The target is a DJ-1/PfpI domain-containing protein from Anaerolineae.

Target sequence: MTKSNNYIFVLWGHNFEEHIATTFITQFREAGLLVKVVGVTPGQISGAHGLILAPDLMLSRAMPLAAQAICVVIPAAGCNLTSLKNDPRLLEFFRLARSNGAKFVVGGLNEADFKHLELLSLAPEDVFIYPASDELVEFARQVVRLMVVMS

Starting minibinder: MNEEEAEKLIREGKEFMKRVGVNPEDYKKVMELILMAAFGIESNLPLERRISMFKWIKKQLKEIGVSVDEFFDFLKKEMGKEELIEKLKNN

Modelled complex:
């Protein structure tokens, strides 16, 4: 009767990239996947271009669901991405998601940024890097196909 | 890849699994590996990352008893890029 839910988490924090977050949210939800937008900074969260998105959950409320993750999208770049290593709750969230086999979708990184993901304890084989905006929708659809199979 | 190409890959992946005798309990895992492989082949990831991804894929295939040779032959047939795929297989 009751089956385990598999979740897609899209992280949302101050100065995160709106178009990345909304593209993945819409693509995943259009495919019928269970998406939770997770607020990782307190208060009203404004993206890099001023768009305020209301998260579905704050991180503390998402923690009990972390071990059901099949995908975690991190629509952040630069210091907004690297500063995530400083939040031990988020590192635990990632560890729990990894324990379930979740894939991590992160920004178009240079080599230095990629090494910062290793500080987040993310396994290299579970990390996918989203491309520039003109290829983003096709990339998101490919991720959706994988998530549908994994769900 | 476009939607039509992806739909074909999924269809052919199901036929591949039946043809090579994949245990039905492993169909979901093998389809995951097919889609991950397609992702790596068409991605903008650095080559070293793609090699690492494909080492993991080969390990997964061996753990469930699916022939690495047949899996990579399937990829070459469906995606072309035979030189890249051979490099990923052999590293």
């Amino acid at each position: 009767m009751t089956k385990s839910n598999n979740y897609i988490f899209v992280l949302w924090g101050h100065n995160f990239e709106e178009h990345i977050a909304t593209t993945f949210i819409t693509q995943f939800r259009e495919a019928g996947l269970l998406v939770k937008v997770v607020g990782v900074t307190p208060g009203q969260i404004s993206g890099a271009h001023g768009l305020i998105l209301a998260p579905d959950l704050m991180l503390s409320r998402a923690m009990p669901l972390a071990a059901q993750a099949i995908c975690v999208v991190i629509p952040a770049a630069g210091c907004n991405l690297t500063s995530l290593k400083n939040d031990p709750r988020l590192l635990e969230f990632f560890r729990l998601a990894r324990s379930n086999g979740a894939k991590f979708v992160v920004g178009g990184l240079n080599e230095a940024d990629f090494k910062h993901l290793e500080l987040l304890s993310l396994a290299p084989e579970d990390v996918f890097i989203y491309p520039a905006s003109d290829e983003l929708v096709e990339f998101a659809r490919q991720v959706v196909r994988l998530m549908v199979v994994m769900s | 890849m476009n939607e039509e190409e992806a739909e074909k890959l999924i269809r052919e992946g199901k036929e591949f699994m039946k043809r090579v005798g994949v245990n039905p309990e492993d169909y979901k895992k093998v389809m995951e590996l097919i889609l991950m492989a397609a992702f790596g082949i068409e991605s903008n990831l650095p080559l070293e990352r793609r090699i690492s991804m494909f080492k993991w894929i080969k390990k997964q295939l061996k753990e469930i008893g699916v022939s690495v040779d047949e899996f990579f032959d399937f990829l070459k047939k469906e995606m072309g890029k035979e030189e890249l795929i051979e490099k990923l297989k052999n590293n």

Every structure and effect described here is computed, with each outcome resting on how a prediction rates the interface rather than on measurement.

## Trial 1: E3R and E32D

Q: What do E3R and E32D do to the starting binder?

A: Computed binding goes down sharply. Originally, E3 in helix 1 forms a salt bridge with target R145, and E32 in helix 2 lies against target V149 and M150. The variant cannot be placed reliably. Charge repulsion at position 3 or shorter reach at 32 could be responsible.

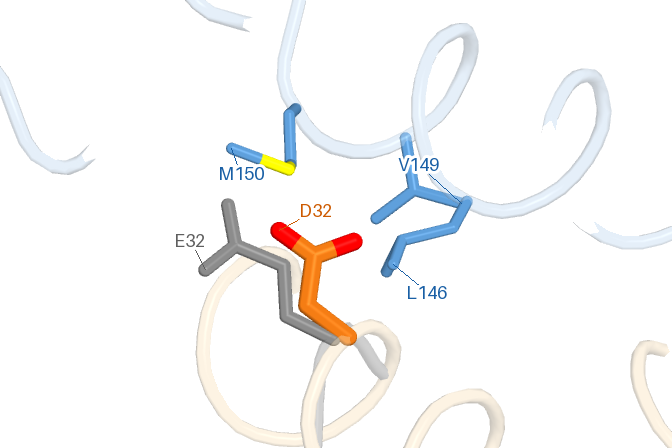
E32D, overlaid on the earlier pose near target L146, V149 and M150, with the old side chain gray, the new orange and the target blue. Here and below, any dashes link polar atoms that lie close in one sampled model; the discussion ignores those that don't recur across predictions.

## Trial 2: A6I

Q: How does A6I in helix 1 fare?

A: It scores far below the start. A6 touches target R145, and isoleucine adds target Q142. Further away, binder R49 loses its hydrogen bond to the target's P124 backbone, while other contacts form. The extra bulk may shift the binder's seating.

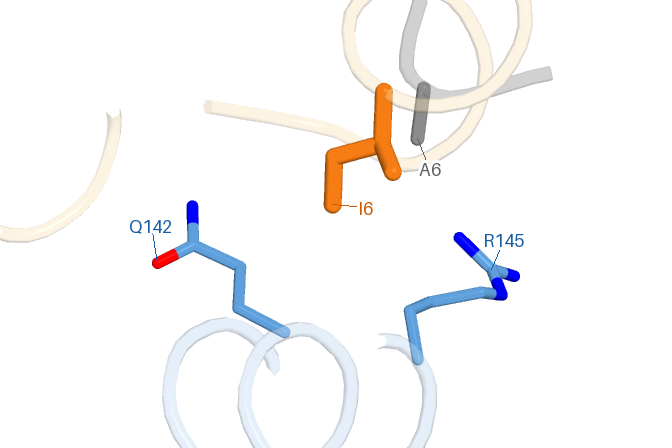
A6I beside target Q142 and R145.

## Trial 3: E3A and W56L

Q: What happens with E3A and W56L together?

A: The modelled interface deteriorates. Alanine gives up the salt bridge and only grazes target E138 and R145. In helix 3, leucine still meets target E125, as tryptophan did. The lost charge pair is a plausible cause, though the smaller side chain at 56 may contribute.

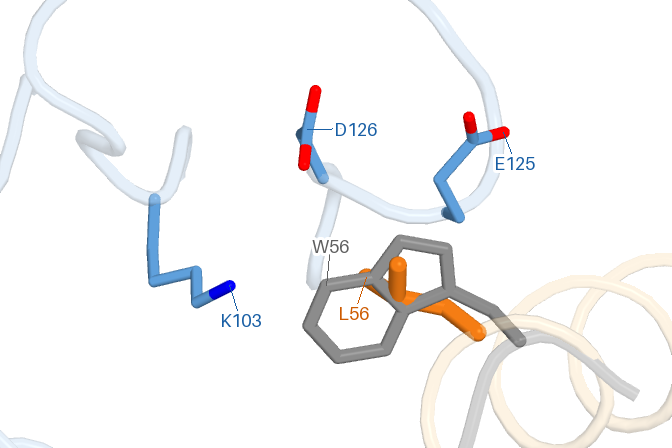
W56L with target K103, E125 and D126.

## Trial 4: A6E and R49W

Q: What follows from pairing A6E with R49W?

A: The pair is computed to be strongly unfavorable. A6 sat against target R145, and R49 in helix 3 against target F114 and P124. Both replacements add bulk, and tryptophan may disrupt the backbone hydrogen bond, but the predicted arrangement is too uncertain to tell.

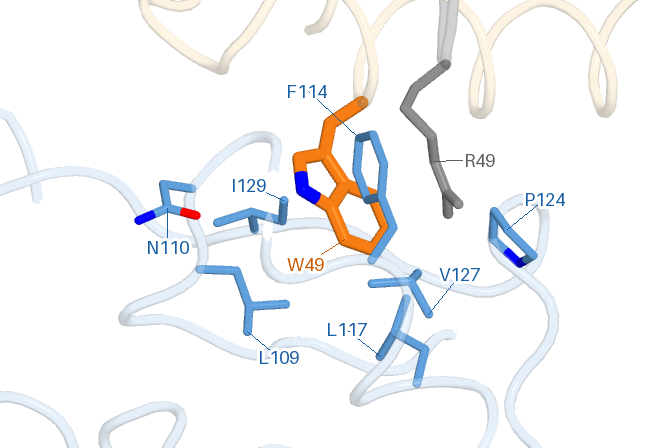
R49W among target residues including F114, L117 and P124.

## Trial 5: E3W and M31F

Q: How do the aromatic replacements E3W and M31F compare with the start?

A: They score far below it, and no dependable placement emerges. Tryptophan cannot form E3's salt bridge with target R145. In helix 2, phenylalanine may fit against target V149 less easily than flexible methionine. Their effects cannot be separated.

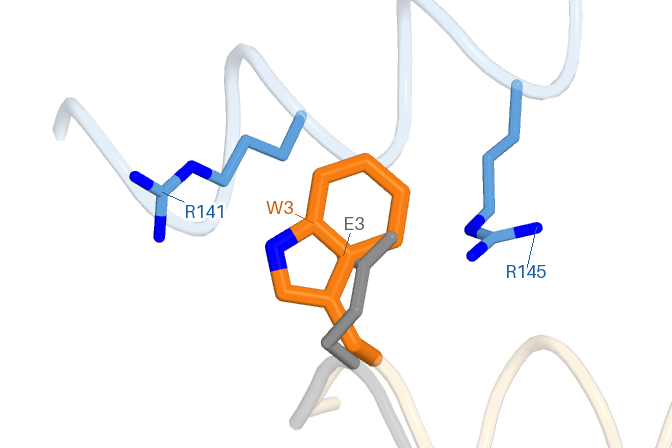
E3W near target R141 and R145.

## Trial 6: F39I

Q: What does F39I do in helix 2?

A: The modelled interface improves greatly, making this the best design so far. F39 contacted target F128, F139, Q142 and V143. Isoleucine keeps F128 and Q142 and picks up L146, while binder P46 reaches target F114. A compact, branched side chain probably fits this largely hydrophobic patch better, even though binder K28 and R49 each lose a hydrogen bond to the target backbone.

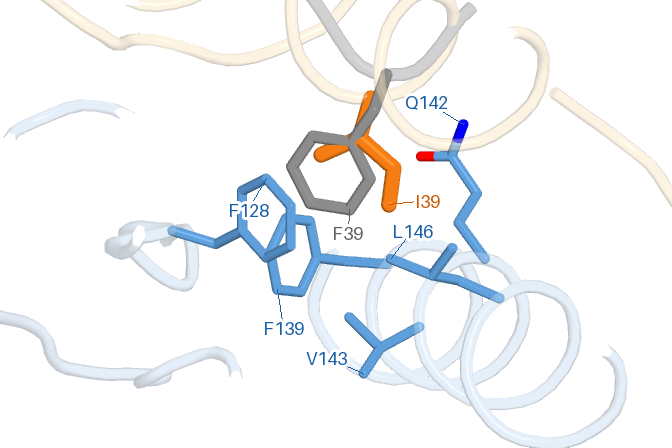
F39I with target F128, F139, Q142, V143 and L146.

## Trial 7: E32Y and R49I

Q: With I39 in place, what do E32Y and R49I bring?

A: Computed binding is about the same, and neither is kept. Tyrosine retains target L146 and M150 but trades V149 for K103. Isoleucine retains target F114 and P124 and adds I129. These sites may need nonpolar surface more than charge, although opposing effects could also cancel.

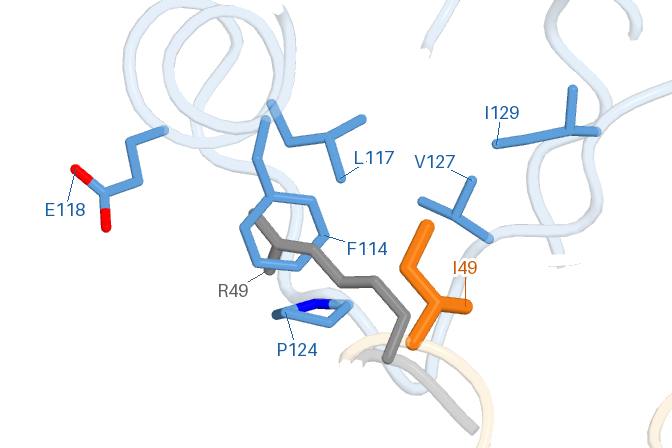
R49I among target residues including F114, P124 and I129.

## Trial 8: K28G and L35F

Q: How does helix 2 respond to K28G and L35F?

A: The variant scores far below the best design so far. Glycine loses K28's contacts with target V149 and M150, including a hydrogen bond to the M150 backbone. Phenylalanine touches target R145, L146 and V149, as leucine did. The missing lysine is a likely cause, though crowding by the ring remains possible.

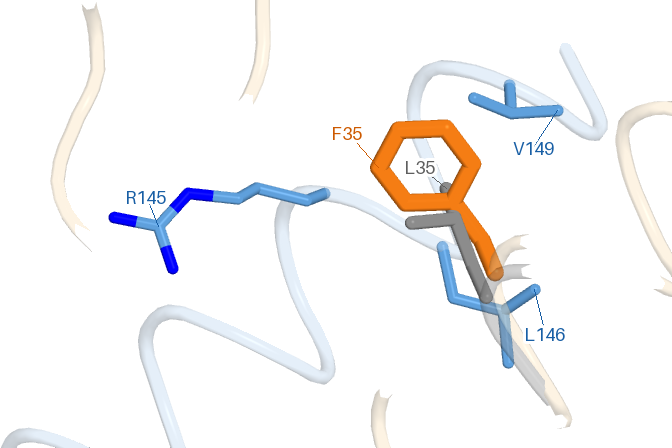
L35F against target R145, L146 and V149.

## Trial 9: L35Q

Q: What is the effect of L35Q alone?

A: The modelled interface rates about the same, and leucine stays. Glutamine keeps target R145 and L146 but loses V149. Elsewhere, binder S43 gains target F139, and binder E42 loses its hydrogen bond to target Q142. Glutamine's carbon chain apparently supplies enough contact despite its polar tip.

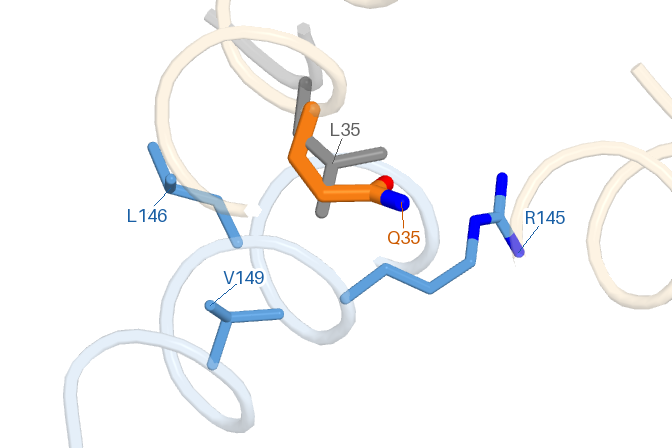
L35Q with target R145, L146 and V149.

## Trial 10: L35A and P46M

Q: Where does combining L35A with P46M lead?

A: Computed binding goes down steeply. Alanine keeps target L146 but no longer reaches R145 or V149. In the binder's loop, methionine gives up proline's contact with target F114 and merely brushes L109. Either thinner packing or a looser loop could explain the drop.

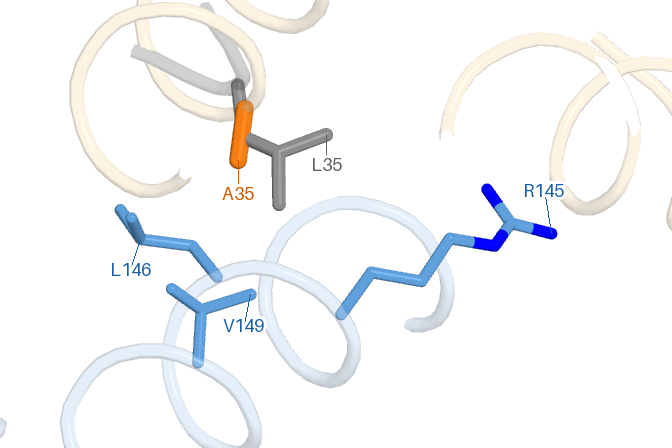
L35A facing target R145, L146 and V149.

## Trial 11: A6L and E32D

Q: What comes of A6L together with E32D?

A: The combination is computed to be highly unfavorable, leaving the binder's position uncertain. Leucine may crowd target R145, which alanine touched, echoing A6I. Aspartate may fall short of target L146, V149 and M150, which glutamate reached.

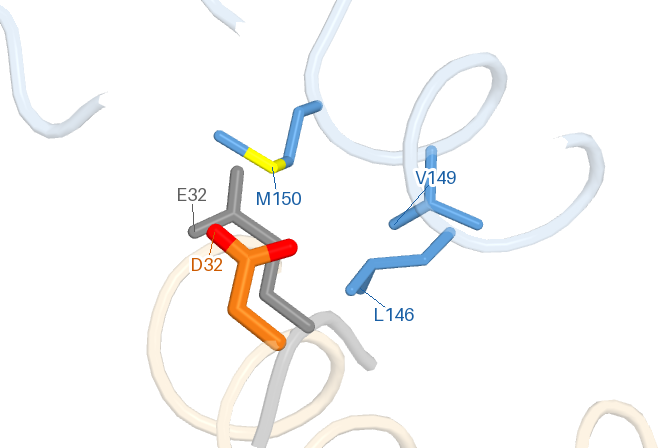
E32D near target L146, V149 and M150.

## Trial 12: E42D and S52G

Q: What changes with E42D and S52G?

A: Computed binding goes up, and both join I39 in the best design so far. In helix 2, D42 preserves glutamate's hydrogen bond to target Q142. In helix 3, serine rested against target P124, whereas glycine only skims P124 and E125. Binder M36 and W56 gain a contact and a hydrogen bond, respectively, with target E125, and binder M1 meets target Q142. Smaller side chains may let the surfaces settle closer, but neither replacement is tested alone.

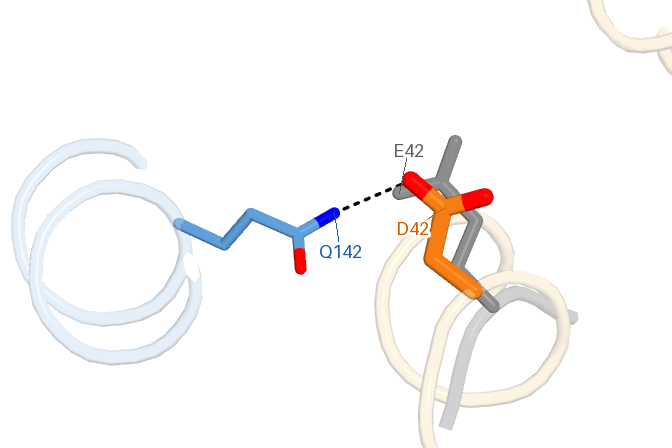
E42D beside target Q142.

## Trial 13: R49Y

Q: How does R49Y compare with the best design so far?

A: It scores about level and is not adopted. Tyrosine keeps target F114 and P124 and adds L117 and V127, but sacrifices arginine's salt bridge with target E118. Binder E3 also loses one with target R141. Added hydrophobic contact seems to offset the lost charge pairs.

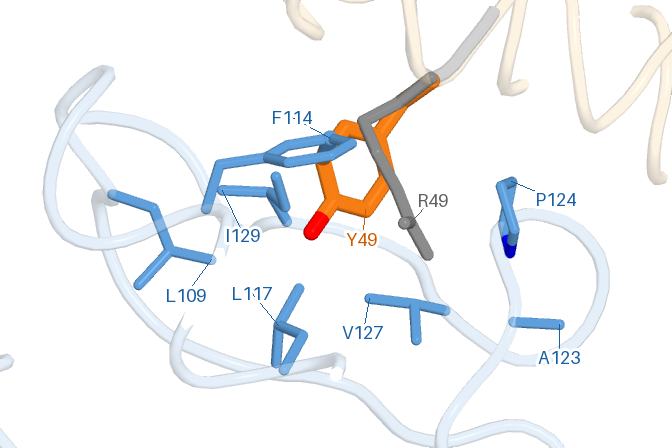
R49Y among target residues including F114, L117, P124 and V127.

## Trial 14: E32R and M53Q

Q: What results from E32R with M53Q?

A: The modelled interface deteriorates. Arginine preserves the contacts with target L146, V149 and M150, but nearby binder K28 loses its V149 contact and M150 hydrogen bond. In helix 3, methionine lay against target E125 and F128, which glutamine scarcely reaches. Repulsion between R32 and K28, or lost hydrophobic packing at 53, may be responsible.

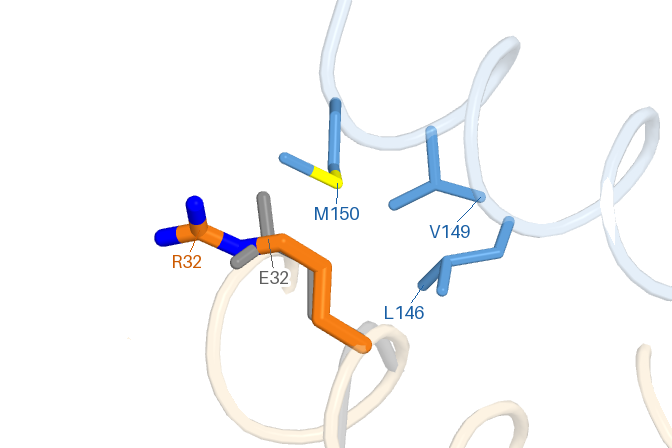
E32R with target L146, V149 and M150.

## Trial 15: E7D and L45N

Q: What difference do E7D and L45N make?

A: The pair is computed to be favorable, and both are kept. In helix 1, E7 had no lasting target contact, whereas D7 forms a salt bridge with target R145. In the loop, leucine leaned on target F128 and I129. Asparagine still touches I129 and hydrogen-bonds to the backbones of target V127 and I129, suggesting that its amide suits this strand's edge. Either replacement, or both, may drive the gain.

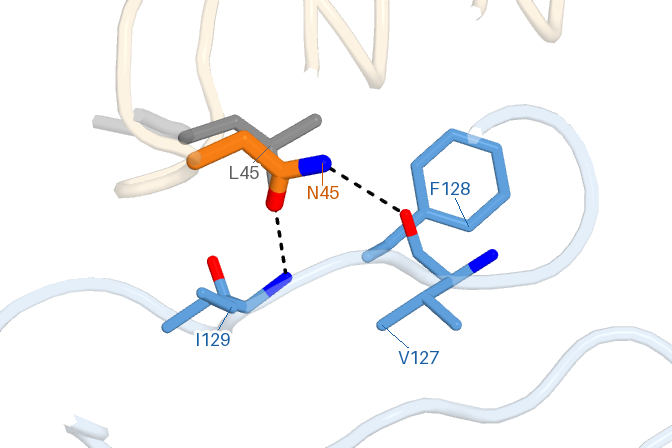
L45N alongside target V127, F128 and I129.

## What the predictions favor

The overall best design carries E7D, F39I, E42D, L45N and S52G. It scores far above the start, with a confidently predicted interface.

Final sequence: MNEEEADKLIREGKEFMKRVGVNPEDYKKVMELILMAAIGIDSNNPLERRIGMFKWIKKQLKEIGVSVDEFFDFLKKEMGKEELIEKLKNN

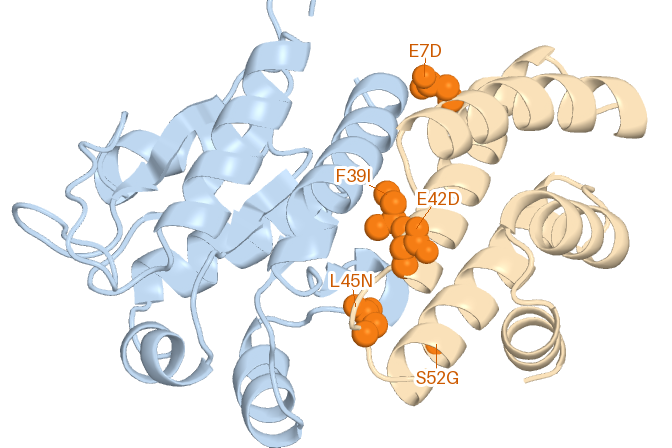
The final complex, with the target pale blue, the binder pale orange and the changed side chains as orange spheres.

The predictions favor compact isoleucine at binder position 39, against target F128 and L146, the only gain traced to a single replacement. Along the target's V149 and M150, they favor retaining binder K28, M31 and a side chain longer than aspartate at 32. Position 35 accepts leucine or glutamine. Binder P46 and a sizeable residue at 49 cover target F114, while M53 and W56 meet target E125.

Polar groups are favored where they have partners: binder E3 and D7 at target R145, D42 at target Q142, and N45 at the target's strand backbone. Glycine suits position 52, though the evidence for positions 7, 42, 45 and 52 comes from pairs.

The clearest thing to avoid is bulk at binder position 6. Paired trials also caution against removing the acid at 3, stripping the side chains at 28 or 35, and making 53 polar.